# Mutating a minibinder against a nuclear transport factor 2 family protein

How can a small helical protein grip a surface where charged side chains sit beside exposed rings? It must pair charges and cover those rings without stranding polar groups away from water. That was the problem posed by this target, a nuclear transport factor 2 family protein from Actinomycetes.

Target sequence: MPDLPAPAAQAWDAIDRRDWADLRPLLHPYLHWHDRDVALRGRSHVMAHLADHPTPRPPDEVEVRDGQVYRWVRRLLPRPGVRNR

Starting binder, 93 residues: SRLAAQFNQLMSNLMEGFHNKVEAMAKAAGNSKKKIDELLDYADREAQKIKDEARKLFQKRVKAGKTKGVLKEVAKFAKKKLKKLNKKVKKLI

Backbone model:
């Protein structure tokens, strides 16, 4: 399991609990979400997608800005590296 | 601090609202997905610059101990700048 910065770990936990109110402040409004061949942008689009789908596997790469998840990437073949800016 | 958290929440809400507004305008005008993505890239980058300016204003007031009404002042500043940016975005749509 990759090491995730705190906002990303908290976001994944909120997704798994289906707690959307807890999730929203953890996500950057301009969030870039990549789950293999699914690419979404914007916090509202990502939250709507997550509400309609099972909990995804943890990401291979994340970026954090202003204490919020800005970029979330899961690849077909995982690459090491989690960034916190 | 509670004030810094309120600033972050305020700016996040304004940025999300603007992002959604640009997307809606571009869709309503019949733009392709590729064009909408390009417009959002531009609009998001410019909105982030406005957030940076708003943060500098916020930090200046806090450092000076002039925190009364600072969130209202910052919101007014950001909304005015976003209104101007909206006009620029409309020209690209």
């Amino acid at each position: 399991m990759p090491d995730l910065p705190a906002p990303a770990a908290q976001a994944w936990d909120a997704i798994d609990r289906r707690d959307w109110a807890d999730l929203r402040p953890l996500l950057h409004p301009y969030l870039h979400w990549h789950d293999r061949d699914v690419a979404l942008r914007g916090r509202s689009h990502v939250m709507a997608h997550l509400a309609d789908h099972p909990t995804p596997r943890p990401p291979d790469e994340v970026e954090v800005r202003d204490g919020q998840v800005y970029r979330w990437v899961r690849r077909l073949l995982p690459r090491p590296g989690v960034r916190n800016r | 601090s509670r004030l810094a958290a309120q600033f972050n929440q305020l700016m996040s809400n304004l940025m999300e609202g603007f992002h959604n507004k640009v997307e809606a305008m571009a869709k309503a005008a019949g733009n392709s997905k590729k064009k909408i993505d390009e417009l959002l890239d531009y609009a998001d980058r410019e909105a982030q610059k406005i957030k940076d300016e708003a943060r500098k204003l916020f930090q200046k007031r806090v450092k000076a101990g002039k925190t009364k009404g600072v969130l209202k002042e910052v919101a007014k500043f950001a909304k005015k700048k976003l209104k101007k940016l909206n006009k620029k975005v409309k020209k690209l749509i």

The binder's first helix lay across the target's Arg24, Pro29, Tyr30 and Arg43, while its second faced Tyr30, Arg41 and Asp66. All structures and effects described here came from computed predictions, not measurements. Each step mutated the best design so far and was compared with it.

## Step 1: Asp41 to Gly

The binder's Asp41, in helix 2, formed a salt bridge with the target's Arg41. Changing it to Gly seemed to hurt predicted binding badly, and no reliable complex emerged. Glycine removes the charge and tends to loosen helices, so either effect could have been responsible.

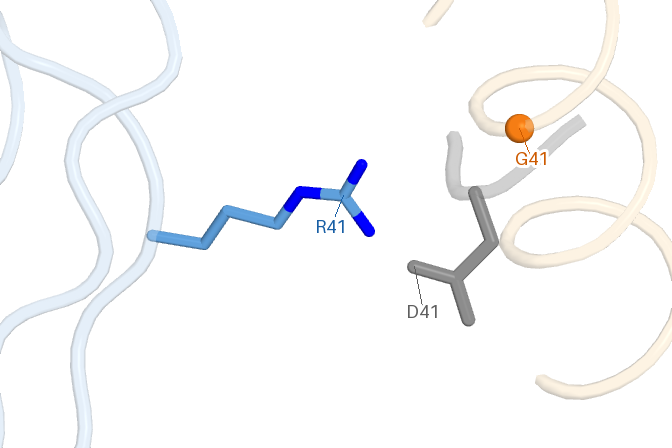
Asp41 to Gly near target Arg41, with the old side chain gray, the new residue orange and target residues blue. These views use one predicted model apiece and draw its polar contacts as dashes; the discussion ignores those that don't recur across predictions.

## Step 2: Lys51 to Ile

Further along helix 2, Lys51 paired with the target's Asp66. Once Ile was in the sequence, predicted affinity was far lower and the binder's placement uncertain. A short hydrocarbon branch probably left that carboxylate without a needed partner.

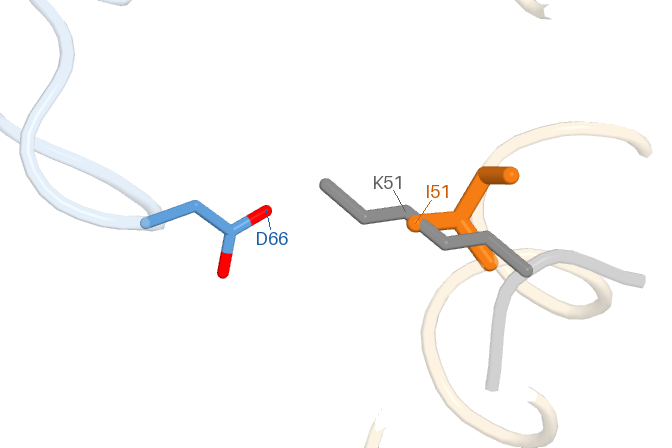
Lys51 to Ile near target Asp66.

## Step 3: Glu16 to Asp

Glu16, in helix 1, made salt bridges to the target's Arg24 and Arg43 and rested against Pro29. Bearing Asp, the binder was predicted to bind much less strongly, with no dependable arrangement on the target. The charge was unchanged, suggesting that side-chain length mattered.

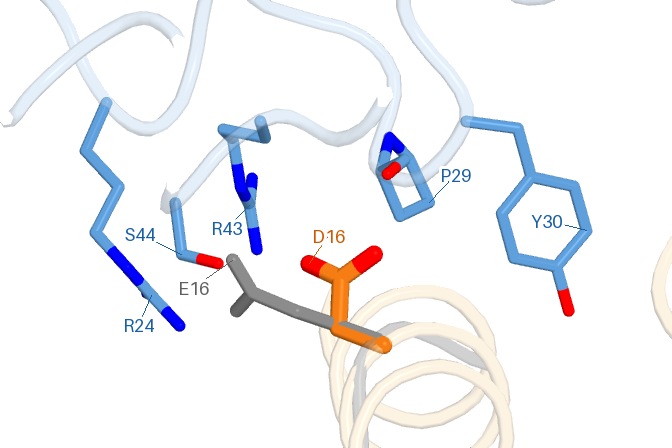
Glu16 to Asp, overlaid on the earlier pose, with target Arg24, Pro29, Arg43 and Ser44.

## Step 4: Glu16 to Thr

The same glutamate, between the two target arginines, next became Thr. This seemed to hurt predicted binding, and the complex was again uncertain. Threonine lacks both glutamate's reach and its charge, though why it suffered less than Asp was unclear.

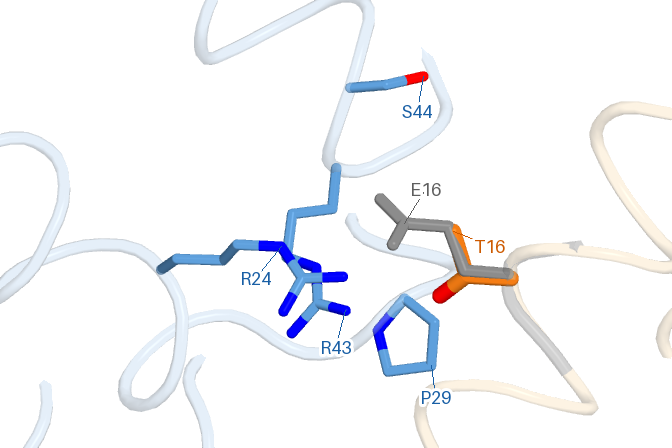
Glu16 to Thr, overlaid on the earlier pose, with target Arg24, Pro29 and Arg43.

## Step 5: Met15 to Tyr

Met15, in helix 1, lay against the target's Pro29 and Tyr30, with a backbone hydrogen bond to the latter. Once Tyr replaced it, predicted affinity was far lower, and the binder found no convincing position. A rigid ring may not have fitted where a flexible chain had.

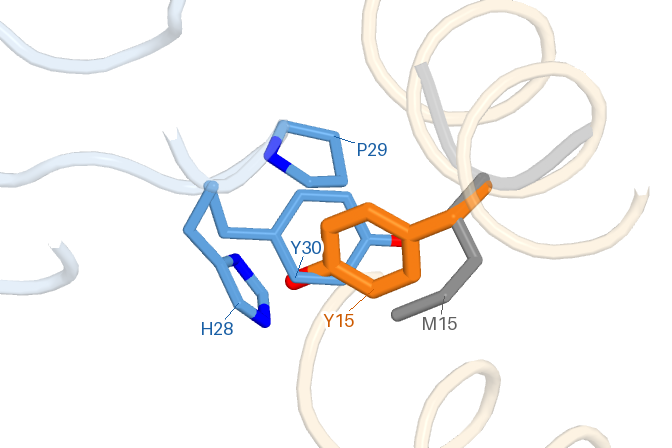
Met15 to Tyr, overlaid on the earlier pose, with target His28, Pro29 and Tyr30.

## Step 6: Gln48 to His

Gln48, in helix 2, only grazed the target's His28. Bearing His, the binder was predicted to bind less strongly. With no trustworthy structure to inspect, the cause stayed unknown, and the starting design remained the best so far.

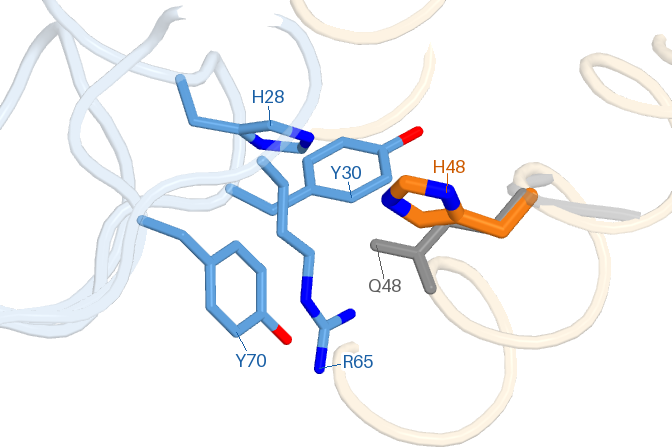
Gln48 to His, overlaid on the earlier pose, with target His28, Tyr30, Arg65 and Tyr70.

## Step 7: Gln48 to Glu

The same glutamine, at the edge of the target's His28, then became Glu. The mutation seemed to help predicted binding and was carried forward. Glu48 settled against the target's Tyr30, and the binder's Ser12 gained a hydrogen bond to target Arg43. These gains may have outweighed placing a negative charge near the target's Asp66.

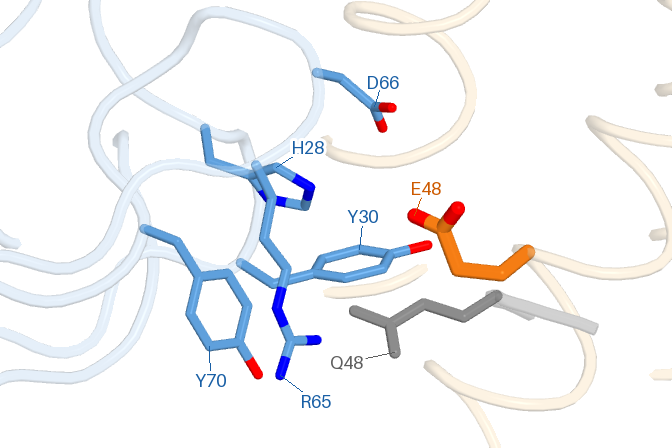
Gln48 to Glu with target His28, Tyr30, Arg65, Asp66 and Tyr70.

## Step 8: Ala47 to Asn

In the best design so far, Ala47 of helix 2 made only glancing contact with the target's Tyr30. Once Asn was in the sequence, predicted affinity was far higher, and the mutation was kept. Asn47 also touched the ring only lightly, but neighboring Glu48 gained a hydrogen bond to that tyrosine. Better local seating was plausible, although the contacts hardly explained so large a gain.

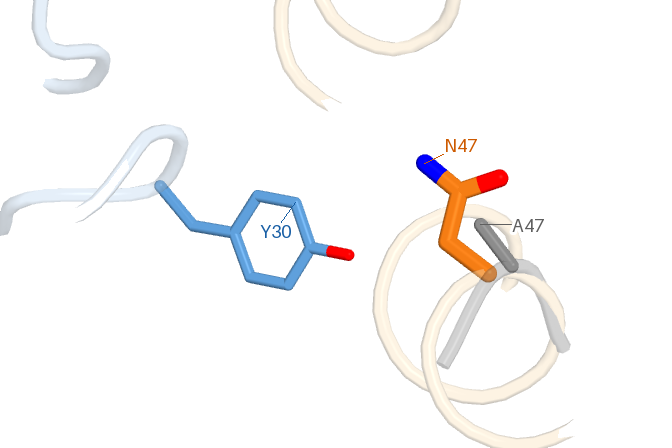
Ala47 to Asn beside target Tyr30.

## Step 9: His19 to Phe

His19, in helix 1, leaned on the target's Tyr30. Bearing Phe, the binder was predicted to bind more strongly, and this became the best design so far. The larger, nonpolar ring covered target Tyr30, Arg41, Gly42 and His45, which probably explained the gain.

Elsewhere, the binder's Gln9 met target Pro25, its Ala43 met Tyr30, and its Asp44 hydrogen-bonded to Tyr70. In exchange, the binder's Asp37 lost its bonds to target Arg41, and Glu16 its bond to the backbone of target Ser44.

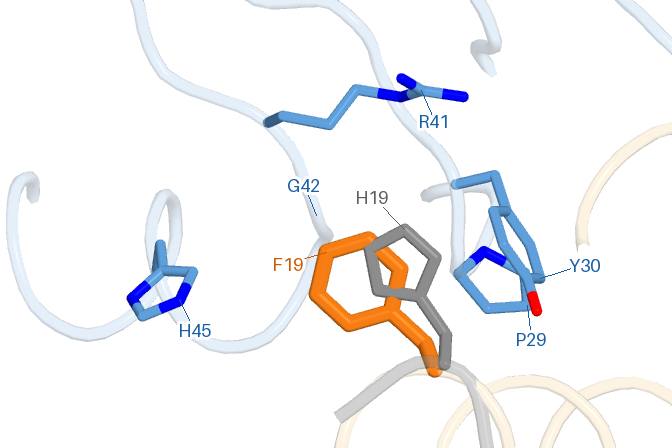
His19 to Phe with target Pro29, Tyr30, Arg41, Gly42 and His45.

## Step 10: Asp41 to Glu

The binder's Asp41 still paired with the target's Arg41. Lengthening it to Glu seemed to hurt predicted binding. The salt bridge survived and contacts appeared elsewhere, but binder Gln9 slipped off target Pro25. The longer chain may have shifted the binder, suggesting that charge alone was insufficient here.

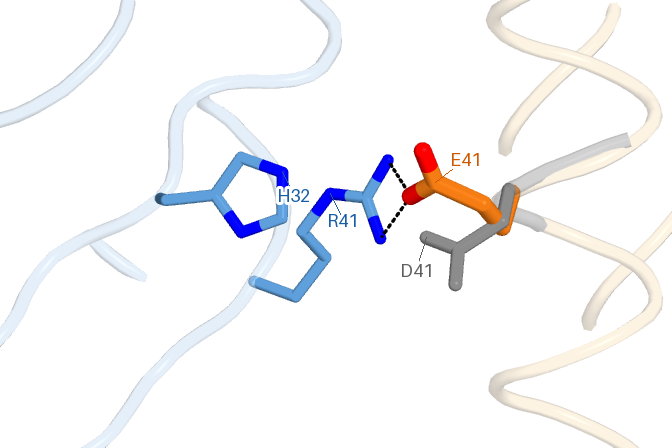
Asp41 to Glu with target His32 and Arg41.

## Step 11: Asn13 to Ile

Asn13, in helix 1, hydrogen-bonded to the target's Arg24. Once Ile took its place, predicted affinity was lower. Ile merely brushed target Arg43, and binder Gln9 again left target Pro25. Removing a hydrogen-bond acceptor beside an arginine was the likely cost.

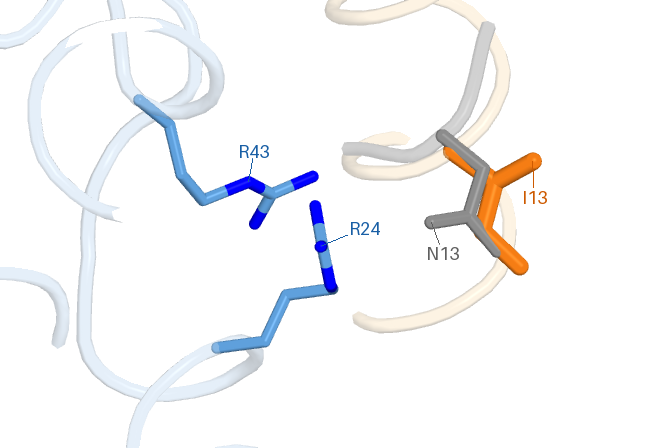
Asn13 to Ile with target Arg24 and Arg43.

## Step 12: Met15 to Gln

Met15 still rested on the target's Pro29 and Tyr30. Bearing Gln, the binder was predicted to bind about as strongly, and Met was retained. Gln kept both contacts, while elsewhere the binder gained a salt bridge to target Arg65 and lost hydrogen bonds to Arg24 and His28. Given the earlier Tyr result, a slender, flexible shape seemed more important than hydrophobicity.

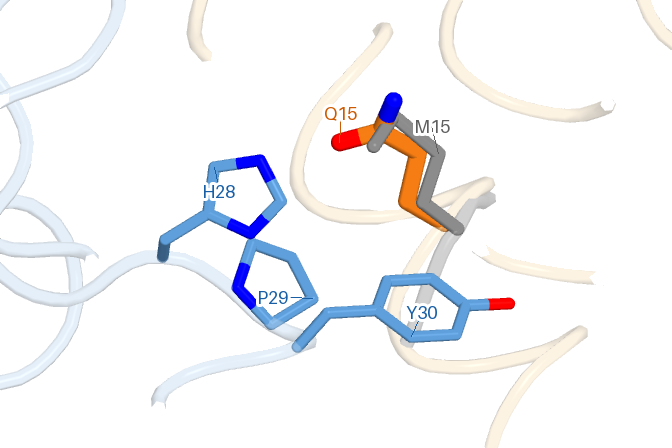
Met15 to Gln with target His28, Pro29 and Tyr30.

## Step 13: Glu16 to Asp

In the best design so far, Glu16 bridged the target's Arg24 and Arg43 and also hydrogen-bonded to Ser44. Shortening it to Asp in this setting seemed to hurt predicted binding. Both salt bridges remained, but the Ser44 bond vanished, and binder Gln9, Asn13 and Met15 each lost a contact. Reaching the arginines with a shorter chain may have pulled helix 1 out of position.

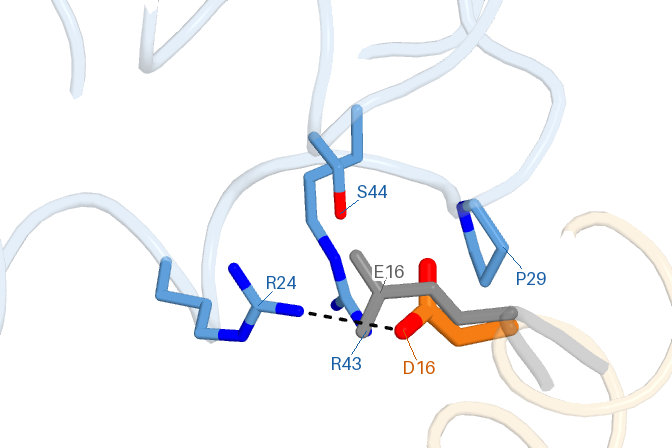
Glu16 to Asp with target Arg24, Pro29, Arg43 and Ser44.

## Step 14: Glu48 to Tyr

The binder's Glu48 now hydrogen-bonded to the target's His28, close to the like-charged Asp66. Once Tyr was in the sequence, predicted affinity was essentially unchanged, so Glu stayed. Tyr only skimmed target Asp66. Losing the hydrogen bond and relieving the repulsion may have canceled out.

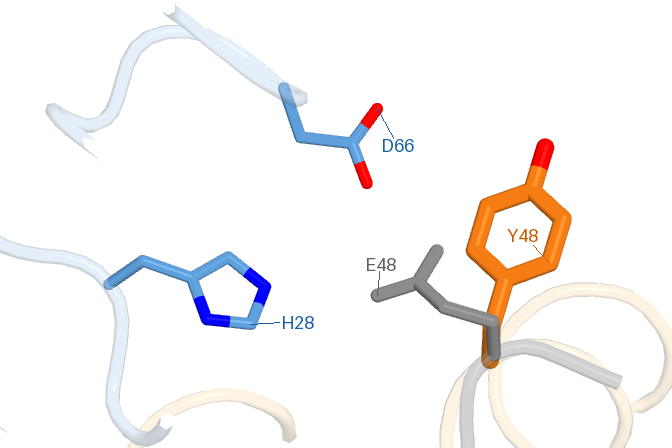
Glu48 to Tyr with target His28 and Asp66.

## Step 15: Asp37 to Phe

Asp37, in helix 2, was by now scarcely in contact with the target's Arg41. Bearing Phe, the binder was predicted to bind far less strongly. The ring lay against that arginine, but binder Gln9, Glu16 and Phe19 lost packing against target Pro25, Arg43 and His45, respectively. Its bulk may have tilted the binder, and removing a negative charge near arginine could have added to the loss.

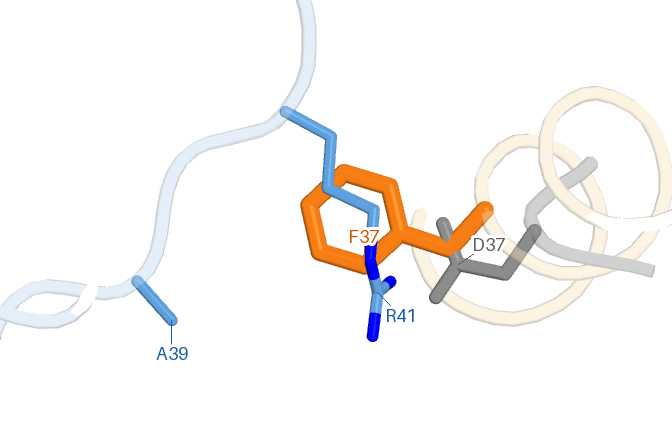
Asp37 to Phe with target Ala39 and Arg41.

## Step 16: Asp44 to Glu

The binder's Asp44, in helix 2, touched the target's Tyr30 and Tyr70, hydrogen-bonding to the latter and forming a salt bridge with Arg41. The change to Glu seemed to hurt predicted binding. Both polar links held and helix 2 gained others, but packing on Tyr70 disappeared. Binder Met15 also left target Pro29, and Phe19 left Gly42 and His45. The extra length probably favored helix 2's bonds at the expense of helix 1's fit.

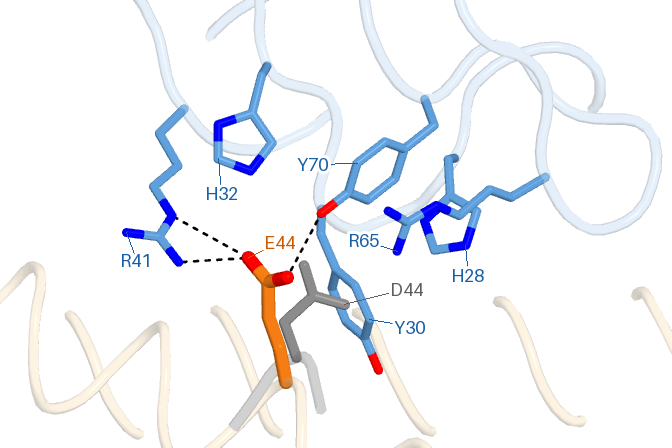
Asp44 to Glu with target His28, Tyr30, Arg41, Arg65 and Tyr70.

## The resulting design

The best design overall came from step 9 and combined Gln48 to Glu, Ala47 to Asn and His19 to Phe. It was predicted to bind far better than the start, with a confidently modelled interface in which Asn47 now packed against the target's Tyr30 and hydrogen-bonded to it.

Final sequence: SRLAAQFNQLMSNLMEGFFNKVEAMAKAAGNSKKKIDELLDYADRENEKIKDEARKLFQKRVKAGKTKGVLKEVAKFAKKKLKKLNKKVKKLI

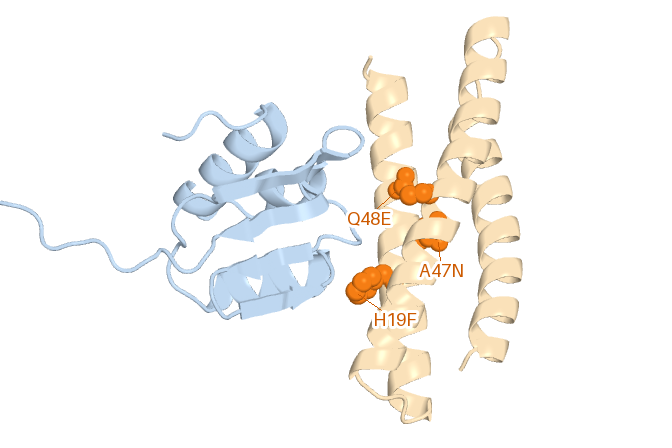
The final complex, with the target pale blue, the binder pale orange and side chains that differ from the start as orange spheres.

## What this target wants from a binder

The predictions favored surrounding the target's Tyr30 with a flexible Met or Gln at binder position 15, a nonpolar ring at 19 and Asn at 47. At binder position 48, Glu did better than Gln, and Tyr later matched Glu.

Around this center, they favored charges of the right length: Glu16 for the target's Arg24 and Arg43, the shorter Asp41 and Asp44 for its Arg41, and Lys51 for its Asp66. A polar Asn13 also suited the target's Arg24.

They disfavored removing or resizing those charged side chains, placing Ile at binder position 13, and introducing Tyr at 15, Phe at 37 or His at 48. An added contact was no guarantee of better predicted binding when the fit of helix 1 suffered.